User: A helical leucine of the target, an IrrE N-terminal-like domain-containing protein from Gamaleyavirus, sits among several nanobody side chains. How do substitutions around this site fare?

Target: MKLNTSPYPVQLEVVHDWSTFSKKYKKAKGIEPEDGSKGITSLLPNGSVLIYAKDNDPITLVHELNHFCIYTFGLIGLPINDESSEAYCYYMDSLLNQVLKYEP

Starting nanobody: QVQLVESGGGLVRPGGSLRLSCAASGSTVSDYFMGWYRQAPGKQRELVARIFSDGSTLYADSVKGRFTISRDNAKNAVYLQMNSLKPEDTAVYYCNAIDTELPLLQYWGQGTQVTVSS

Modelled complex:
């Protein structure tokens, strides 16, 4: 599923099955991903992010989404500190809301 | 691991142009997400432009249509062409490299001053 990443200009897609992940990863990077992980956060050559979270495991999703938030703040030049912590936490909240509401 | 040195800053009148250069050493620019940031007095540093490893680009809304980031792999350099400059563009401009595997690992140049004034 593609997530709404506003206000930051970093595209994000989350996939839950290995076949879909490996196909998208190979198309973007030209190599096979290493199998065996429950979660993967991949920076693609166009600056977008592809997350694998096996079977939509909630703990794996949270872990990988934190990788995405850390990358996004680094890309836009927003440091991670006391002044930015609320922006980080609210952004993580917005992503979690989309993922948690994805299941019918 | 990569060292970055900016050049090309200076004083220019509104409506003028400048071209900033970022010379990289120690690593190849195509292995990084390269970019330009700026910081005006009393303001937070902000992203101006990014060039990704596949050559796609990203611009701040305030500079779209006026600024162009480019990369020359043979010269191991990144450029920022700044056209239609405004007083609001006055800042120190920094070259930046983001490691594609560890994006908290960033490298910064020393900065070059751009002043847009009558």
């Amino acid at each position: 599923m593609k997530l709404n990443t506003s206000p930051y200009p970093v595209q994000l897609e989350v996939v839950h099955d290995w076949s879909t992940f490996s196909k998208k990863y190979k198309k973007a990077k030209g190599i096979e991903p290493e199998d065996g992980s429950k979660g993967i956060t991949s920076l693609l050559p166009n600056g977008s992010v592809l997350i694998y979270a096996k079977d939509n495991d909630p703990i794996t999703l949270v872990h990988e989404l934190n990788h995405f938030c850390i990358y996004t703040f680094g890309l836009i030049g927003l440091p991670i500190n006391d002044e930015s912590s609320e922006a980080y936490c609210y952004y993580m909240d917005s992503l979690l809301n989309q993922v948690l509401k994805y299941e019918p | 691991q990569v060292q970055l040195v900016e050049s090309g800053g200076g004083l220019v009148r509104p409506g003028g142009s400048l071209r900033l250069s970022c010379a990289a050493s120690g690593s190849t620019v195509s292995d990084y997400f390269m970019g330009w940031y700026r910081q005006a007095p009393g303001k937070q540093r902000e992203l101006v432009a990014r060039i990704f490893s596949d050559g796609s680009t990203l611009y701040a809304d305030s500079v779209k249509g006026r600024f162009t980031i480019s990369r020359d792999n043979a010269k191991n350099a990144v450029y920022l062409q700044m056209n239609s400059l405004k007083p609001e563009d006055t800042a120190v401009y920094y070259c930046n490299a983001i490691d594609t595997e560890l994006p908290l690992l960033q490298y910064w140049g020393q900065g070059t001053q751009v002043t847009v004034s009558s």

Advisor: That leucine is L75, and the site also includes the target's strand residue L43 and its P45–N46 loop. Structures and outcomes here all come from computer prediction, with nothing measured in a lab. Numbering runs sequentially along each chain, without an antibody scheme. Every substitution is in the nanobody, and each variant is compared with the parent sequence, the best so far.

User: What do D54M and I98S do together?

Advisor: D54 in CDR2 lies against target P45 and N46, with a backbone hydrogen bond to P45, while I98 in CDR3 touches L75. The variant ranks far worse. No reliable complex emerges, and either substitution could be responsible.

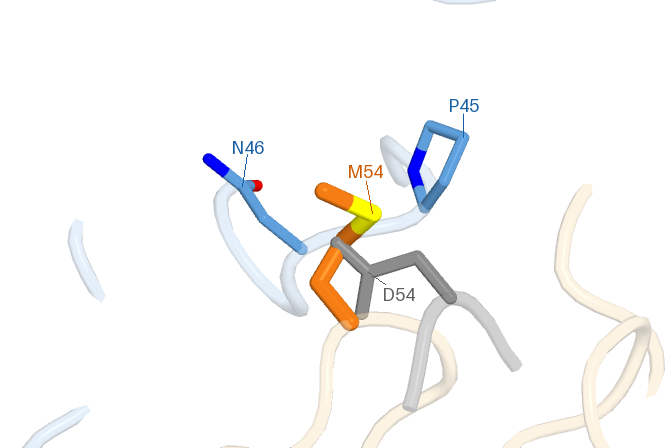
D54M beside P45 and N46, with the old side chain gray, the new one orange and target residues blue. These views use one predicted model apiece and draw its polar contacts as dashes; a bond that most other predictions lack is treated as absent in the text.

User: And F33L?

Advisor: F33 in CDR1 rests on target L43 and G47. The predicted effect is strongly negative, leaving the binding mode uncertain. Leucine probably cannot cover the surface that the flat ring does.

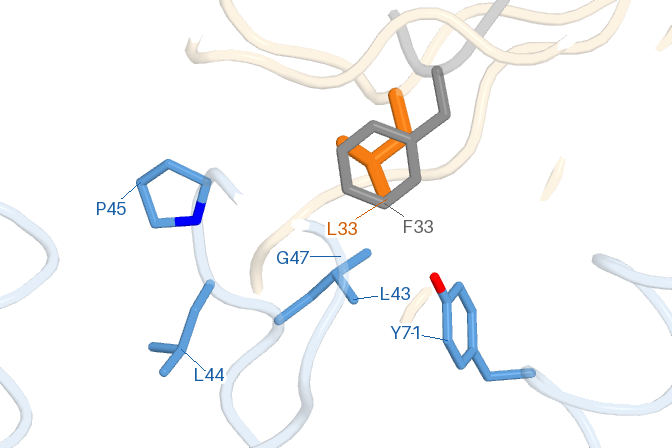
F33L near target L43 and G47.

User: How about T100P?

Advisor: T100 in CDR3 only grazes target L43. This variant ranks better and becomes the parent sequence. Proline settles against L43, F33 reaches L75, and S56 hydrogen-bonds to the N46 backbone, although Y37 loses its bond to L75. Proline's nonpolar ring likely suits the leucine and may stiffen CDR3.

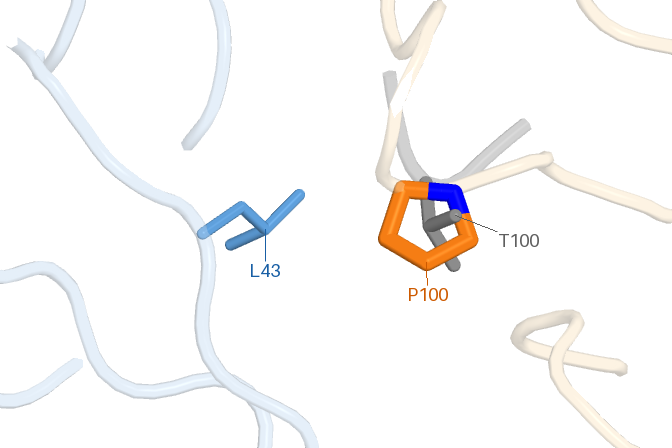
T100P beside target L43.

User: What happens with P103D?

Advisor: P103 in CDR3 contacts target L43 and Y71. The predicted effect is negative. Aspartate finds no lasting partner, plausibly because a charge is poorly suited to this hydrophobic patch.

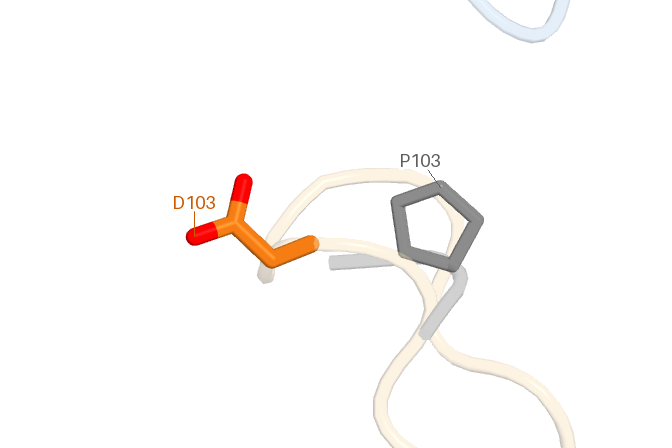
P103D, with the old binder overlaid on the new pose and no target residue close enough to draw.

User: What about F33L with F52N?

Advisor: F33 now touches target L43, P45, G47 and L75, and F52 in CDR2 covers N46 and G47. The pair ranks worse. L33 keeps only L43, while N52 hydrogen-bonds to the N46 backbone but leaves G47. The new bond apparently cannot make up for the lost rings.

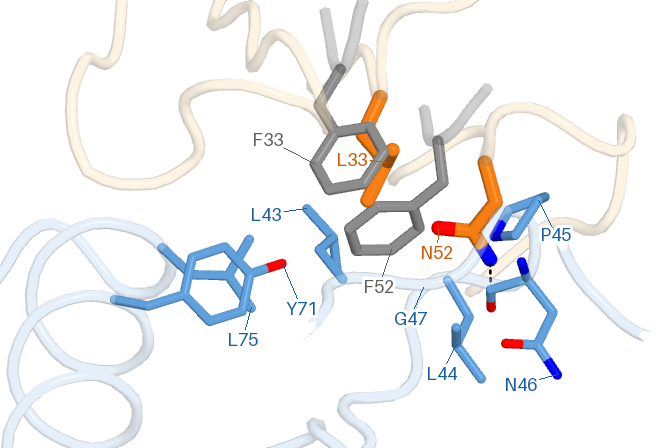
F33L and F52N near target L43, N46, G47 and L75.

User: Suppose F33R, P103L and L104Y are combined?

Advisor: F33 spans target L43 to L75, P103 meets L43 and Y71, and L104 also touches Y71. The predicted effect is strongly negative, with no credible docking. Arginine among leucines is a plausible cause, but it is not tested alone.

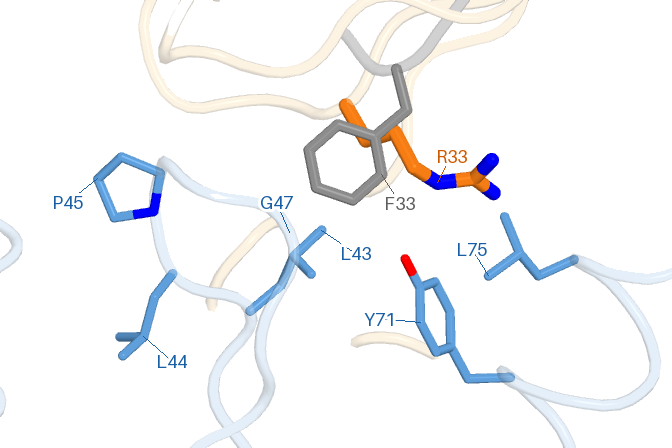
F33R near target L43, Y71 and L75.

User: And F33L with S53D and S56D?

Advisor: Alongside F33's hydrophobic contacts, S53 and S56 in CDR2 hydrogen-bond to the backbone of target P45 and N46, respectively. This ranks far worse and yields no dependable structure. Aspartate side chains normally cannot donate hydrogen bonds, though F33L might explain the drop by itself.

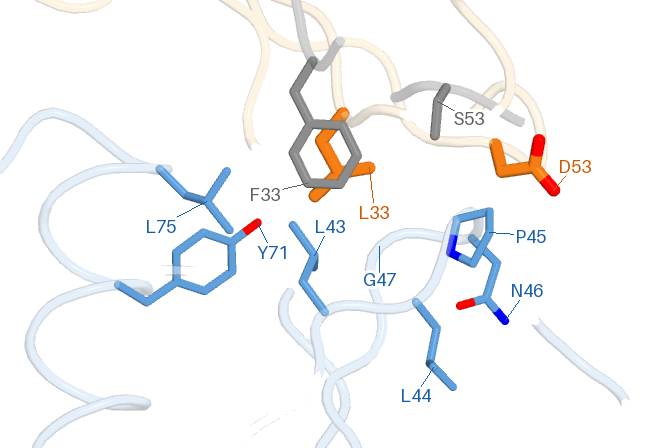
F33L and S53D near target L43, P45 and N46.

User: How do R50H and S53T fare?

Advisor: R50 in CDR2 hydrogen-bonds to the backbone of target L75, and S53 to that of P45. The predicted effect is positive, so both enter the parent sequence. H50 lies against L75, T53 preserves the P45 bonds, and Y37 regains its bond to L75. A compact histidine may let neighbors settle around the leucine, but its contribution cannot be separated from threonine's.

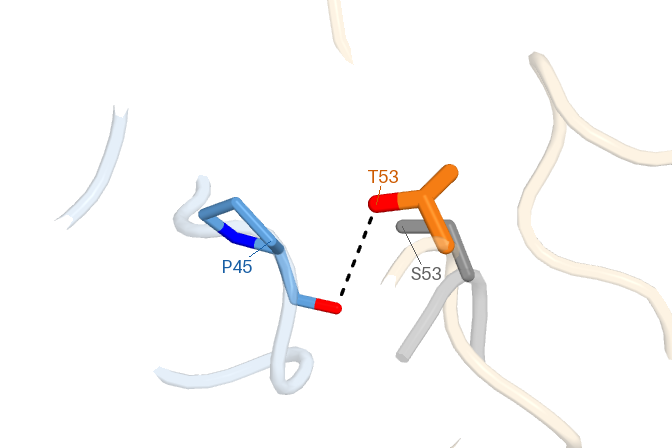
S53T beside target P45.

User: What comes of H50R, F52M and D99T?

Advisor: H50 and F52 both touch target L75, F52 also covers N46 and G47, and D99 has no stable contact. The variant ranks far worse. R50 and M52 keep those partners and T99 has none, but Y37 and I98 let go of L75, which may account for the decline.

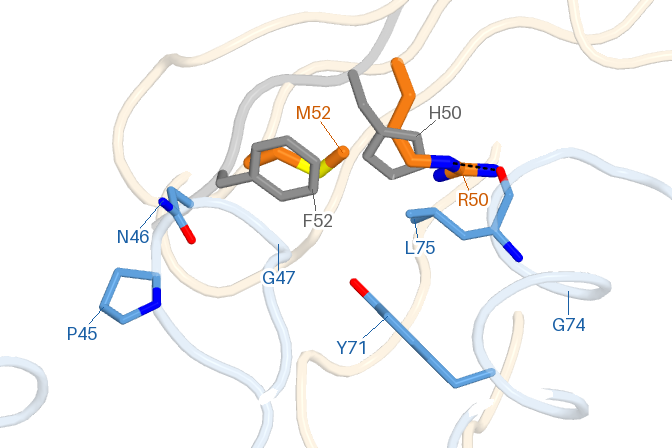
F52M and H50R near target N46, G47 and L75.

User: And F52Y with I98Y?

Advisor: Both original residues contact target L75, with F52 also on N46 and G47. Here the predicted effect is negative. Neither tyrosine touches L75, and Y98 instead meets L43 and Y71. The larger side chains may fit poorly around the leucine.

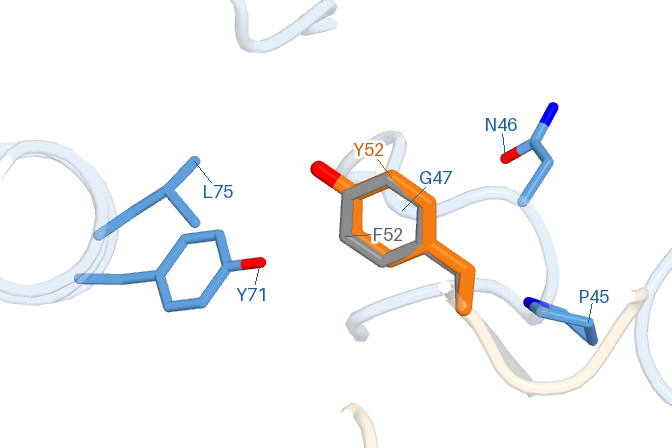
F52Y near target N46, G47 and L75.

User: What does F52M do alone?

Advisor: F52 bridges target N46, G47 and L75. With methionine, the design ranks worse. M52 holds N46 and G47, but both it and I98 lose L75, suggesting that a flexible chain supports this cluster less well than phenylalanine.

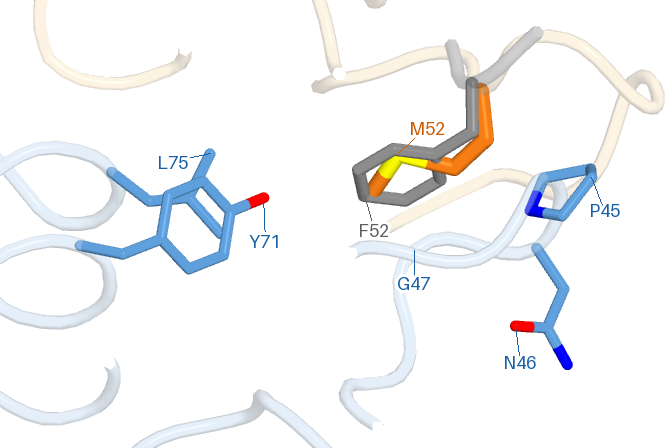
F52M near target N46, G47 and L75.

User: How about H50I, D54L and E101W?

Advisor: H50 rests on target L75, D54 lies along P45 and N46, and E101 in CDR3 forms a salt bridge with K29. The predicted effect is strongly negative. I50 scarcely reaches L75, L54 retains the loop contacts, and W101 lies against K29 and I31. Losing the charge pair and loosening the hold on L75 could both matter.

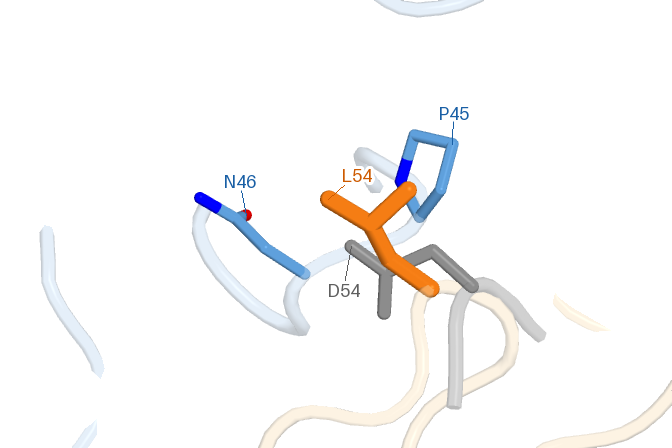
D54L beside target P45 and N46.

User: And D54R by itself?

Advisor: D54 sits against target P45 and N46. Reversing its charge ranks far worse, with no trustworthy placement of the nanobody. Arginine may be too long here or be repelled by nearby target K27.

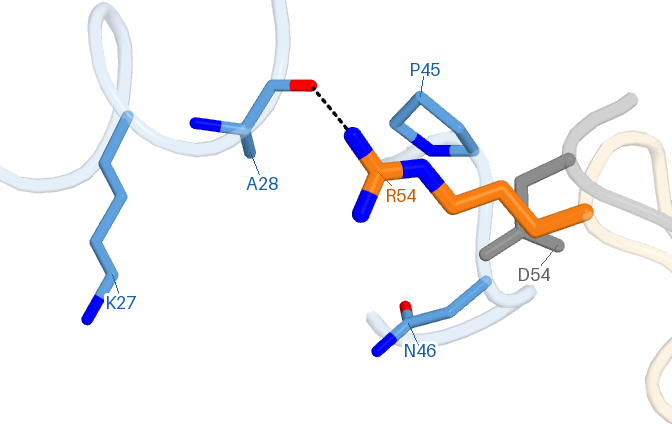
D54R with target K27, A28, P45 and N46.

User: What about F52L?

Advisor: F52 contacts target N46, G47 and L75. The predicted effect is negative and large. Leucine retains only N46, so hydrophobicity without the ring's reach seems insufficient.

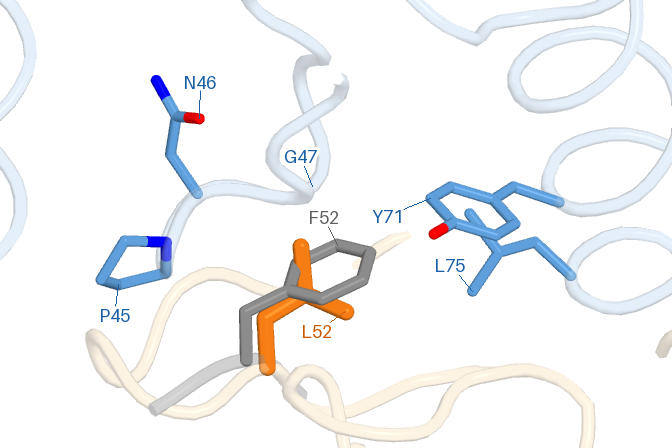
F52L near target N46, G47 and L75.

User: What follows from F33L, F52S and L104R?

Advisor: In this parent sequence, F33 touches target L43, G47 and Y71, F52 links the loop to L75, and L104 meets I70. The combination ranks far worse and gives no convincing complex. Removing both rings likely strips the interface's core, while arginine's role is unresolved.

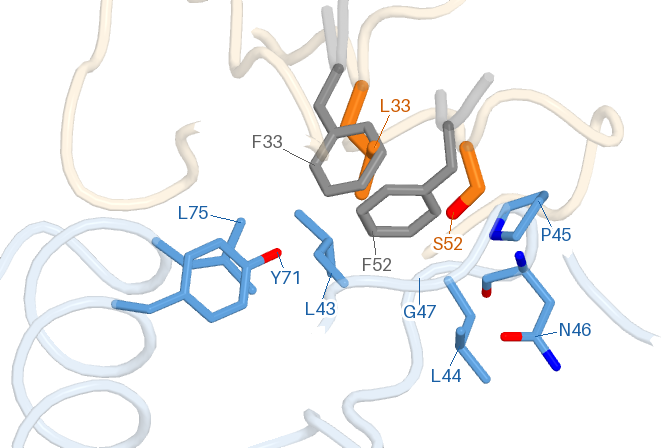
F52S and F33L near target L43, G47, Y71 and L75.

User: And S56T, P103L and L104A?

Advisor: S56 just brushes target P45 and N46, P103 touches L43, and L104 meets I70. The predicted effect is positive, and all are carried forward. T56 rests on N46, L103 reaches H67, and A104 has no persistent contact. Added nonpolar surface at 56 and 103 may help, though no substitution is isolated. P103L also appeared with F33R and L104Y, so that earlier drop may owe more to those partners.

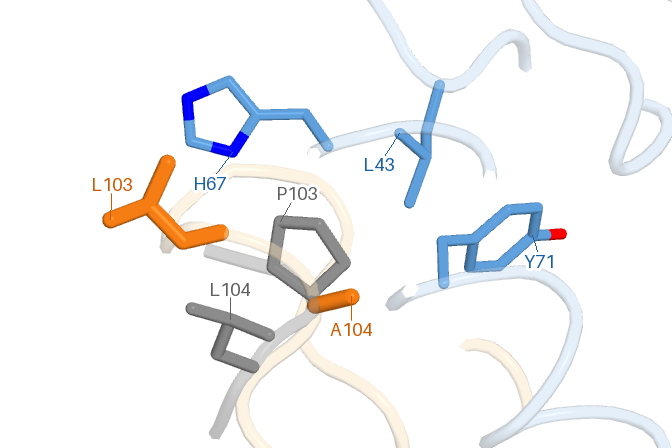
P103L and L104A near target L43, H67 and Y71, with the old binder overlaid on the new pose.

User: Which design is best overall?

Advisor: That last variant, which carries R50H, S53T, S56T, T100P, P103L and L104A. It ranks far better than the start, and its interface is predicted with confidence.

Final nanobody: QVQLVESGGGLVRPGGSLRLSCAASGSTVSDYFMGWYRQAPGKQRELVAHIFTDGTTLYADSVKGRFTISRDNAKNAVYLQMNSLKPEDTAVYYCNAIDPELLALQYWGQGTQVTVSS

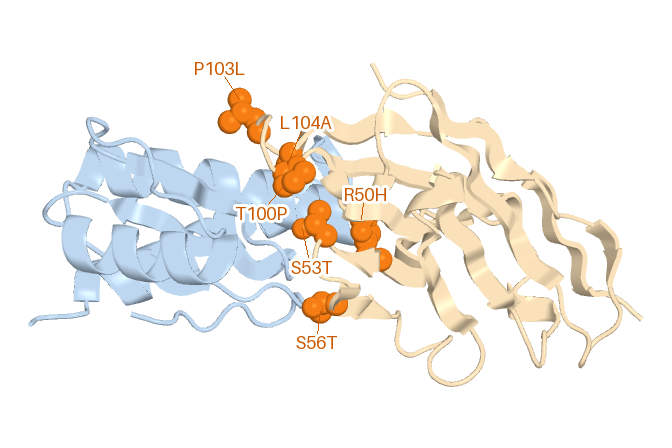
The final complex, with the target pale blue, the binder pale orange and side chains that differ from the start as orange spheres.

User: So what does this target want from a binder?

Advisor: The predictions favor phenylalanine at binder positions 33 and 52, covering target G47 and reaching L43, Y71, N46 and L75. They favor enclosing L75 with Y37, H50 and I98, and placing proline at 100 against L43. Along the target's P45–N46 loop, the best design uses short polar residues, T53, D54 and T56, with hydrogen bonds to the P45 backbone. It also has nonpolar L103 against H67 and acidic E101 paired with K29, though neither is tested alone.

The predictions disfavor replacing either phenylalanine with leucine, or putting methionine at 52, arginine at 54 or aspartate at 103. Combinations that pull binder side chains away from L75 also tend to rank worse.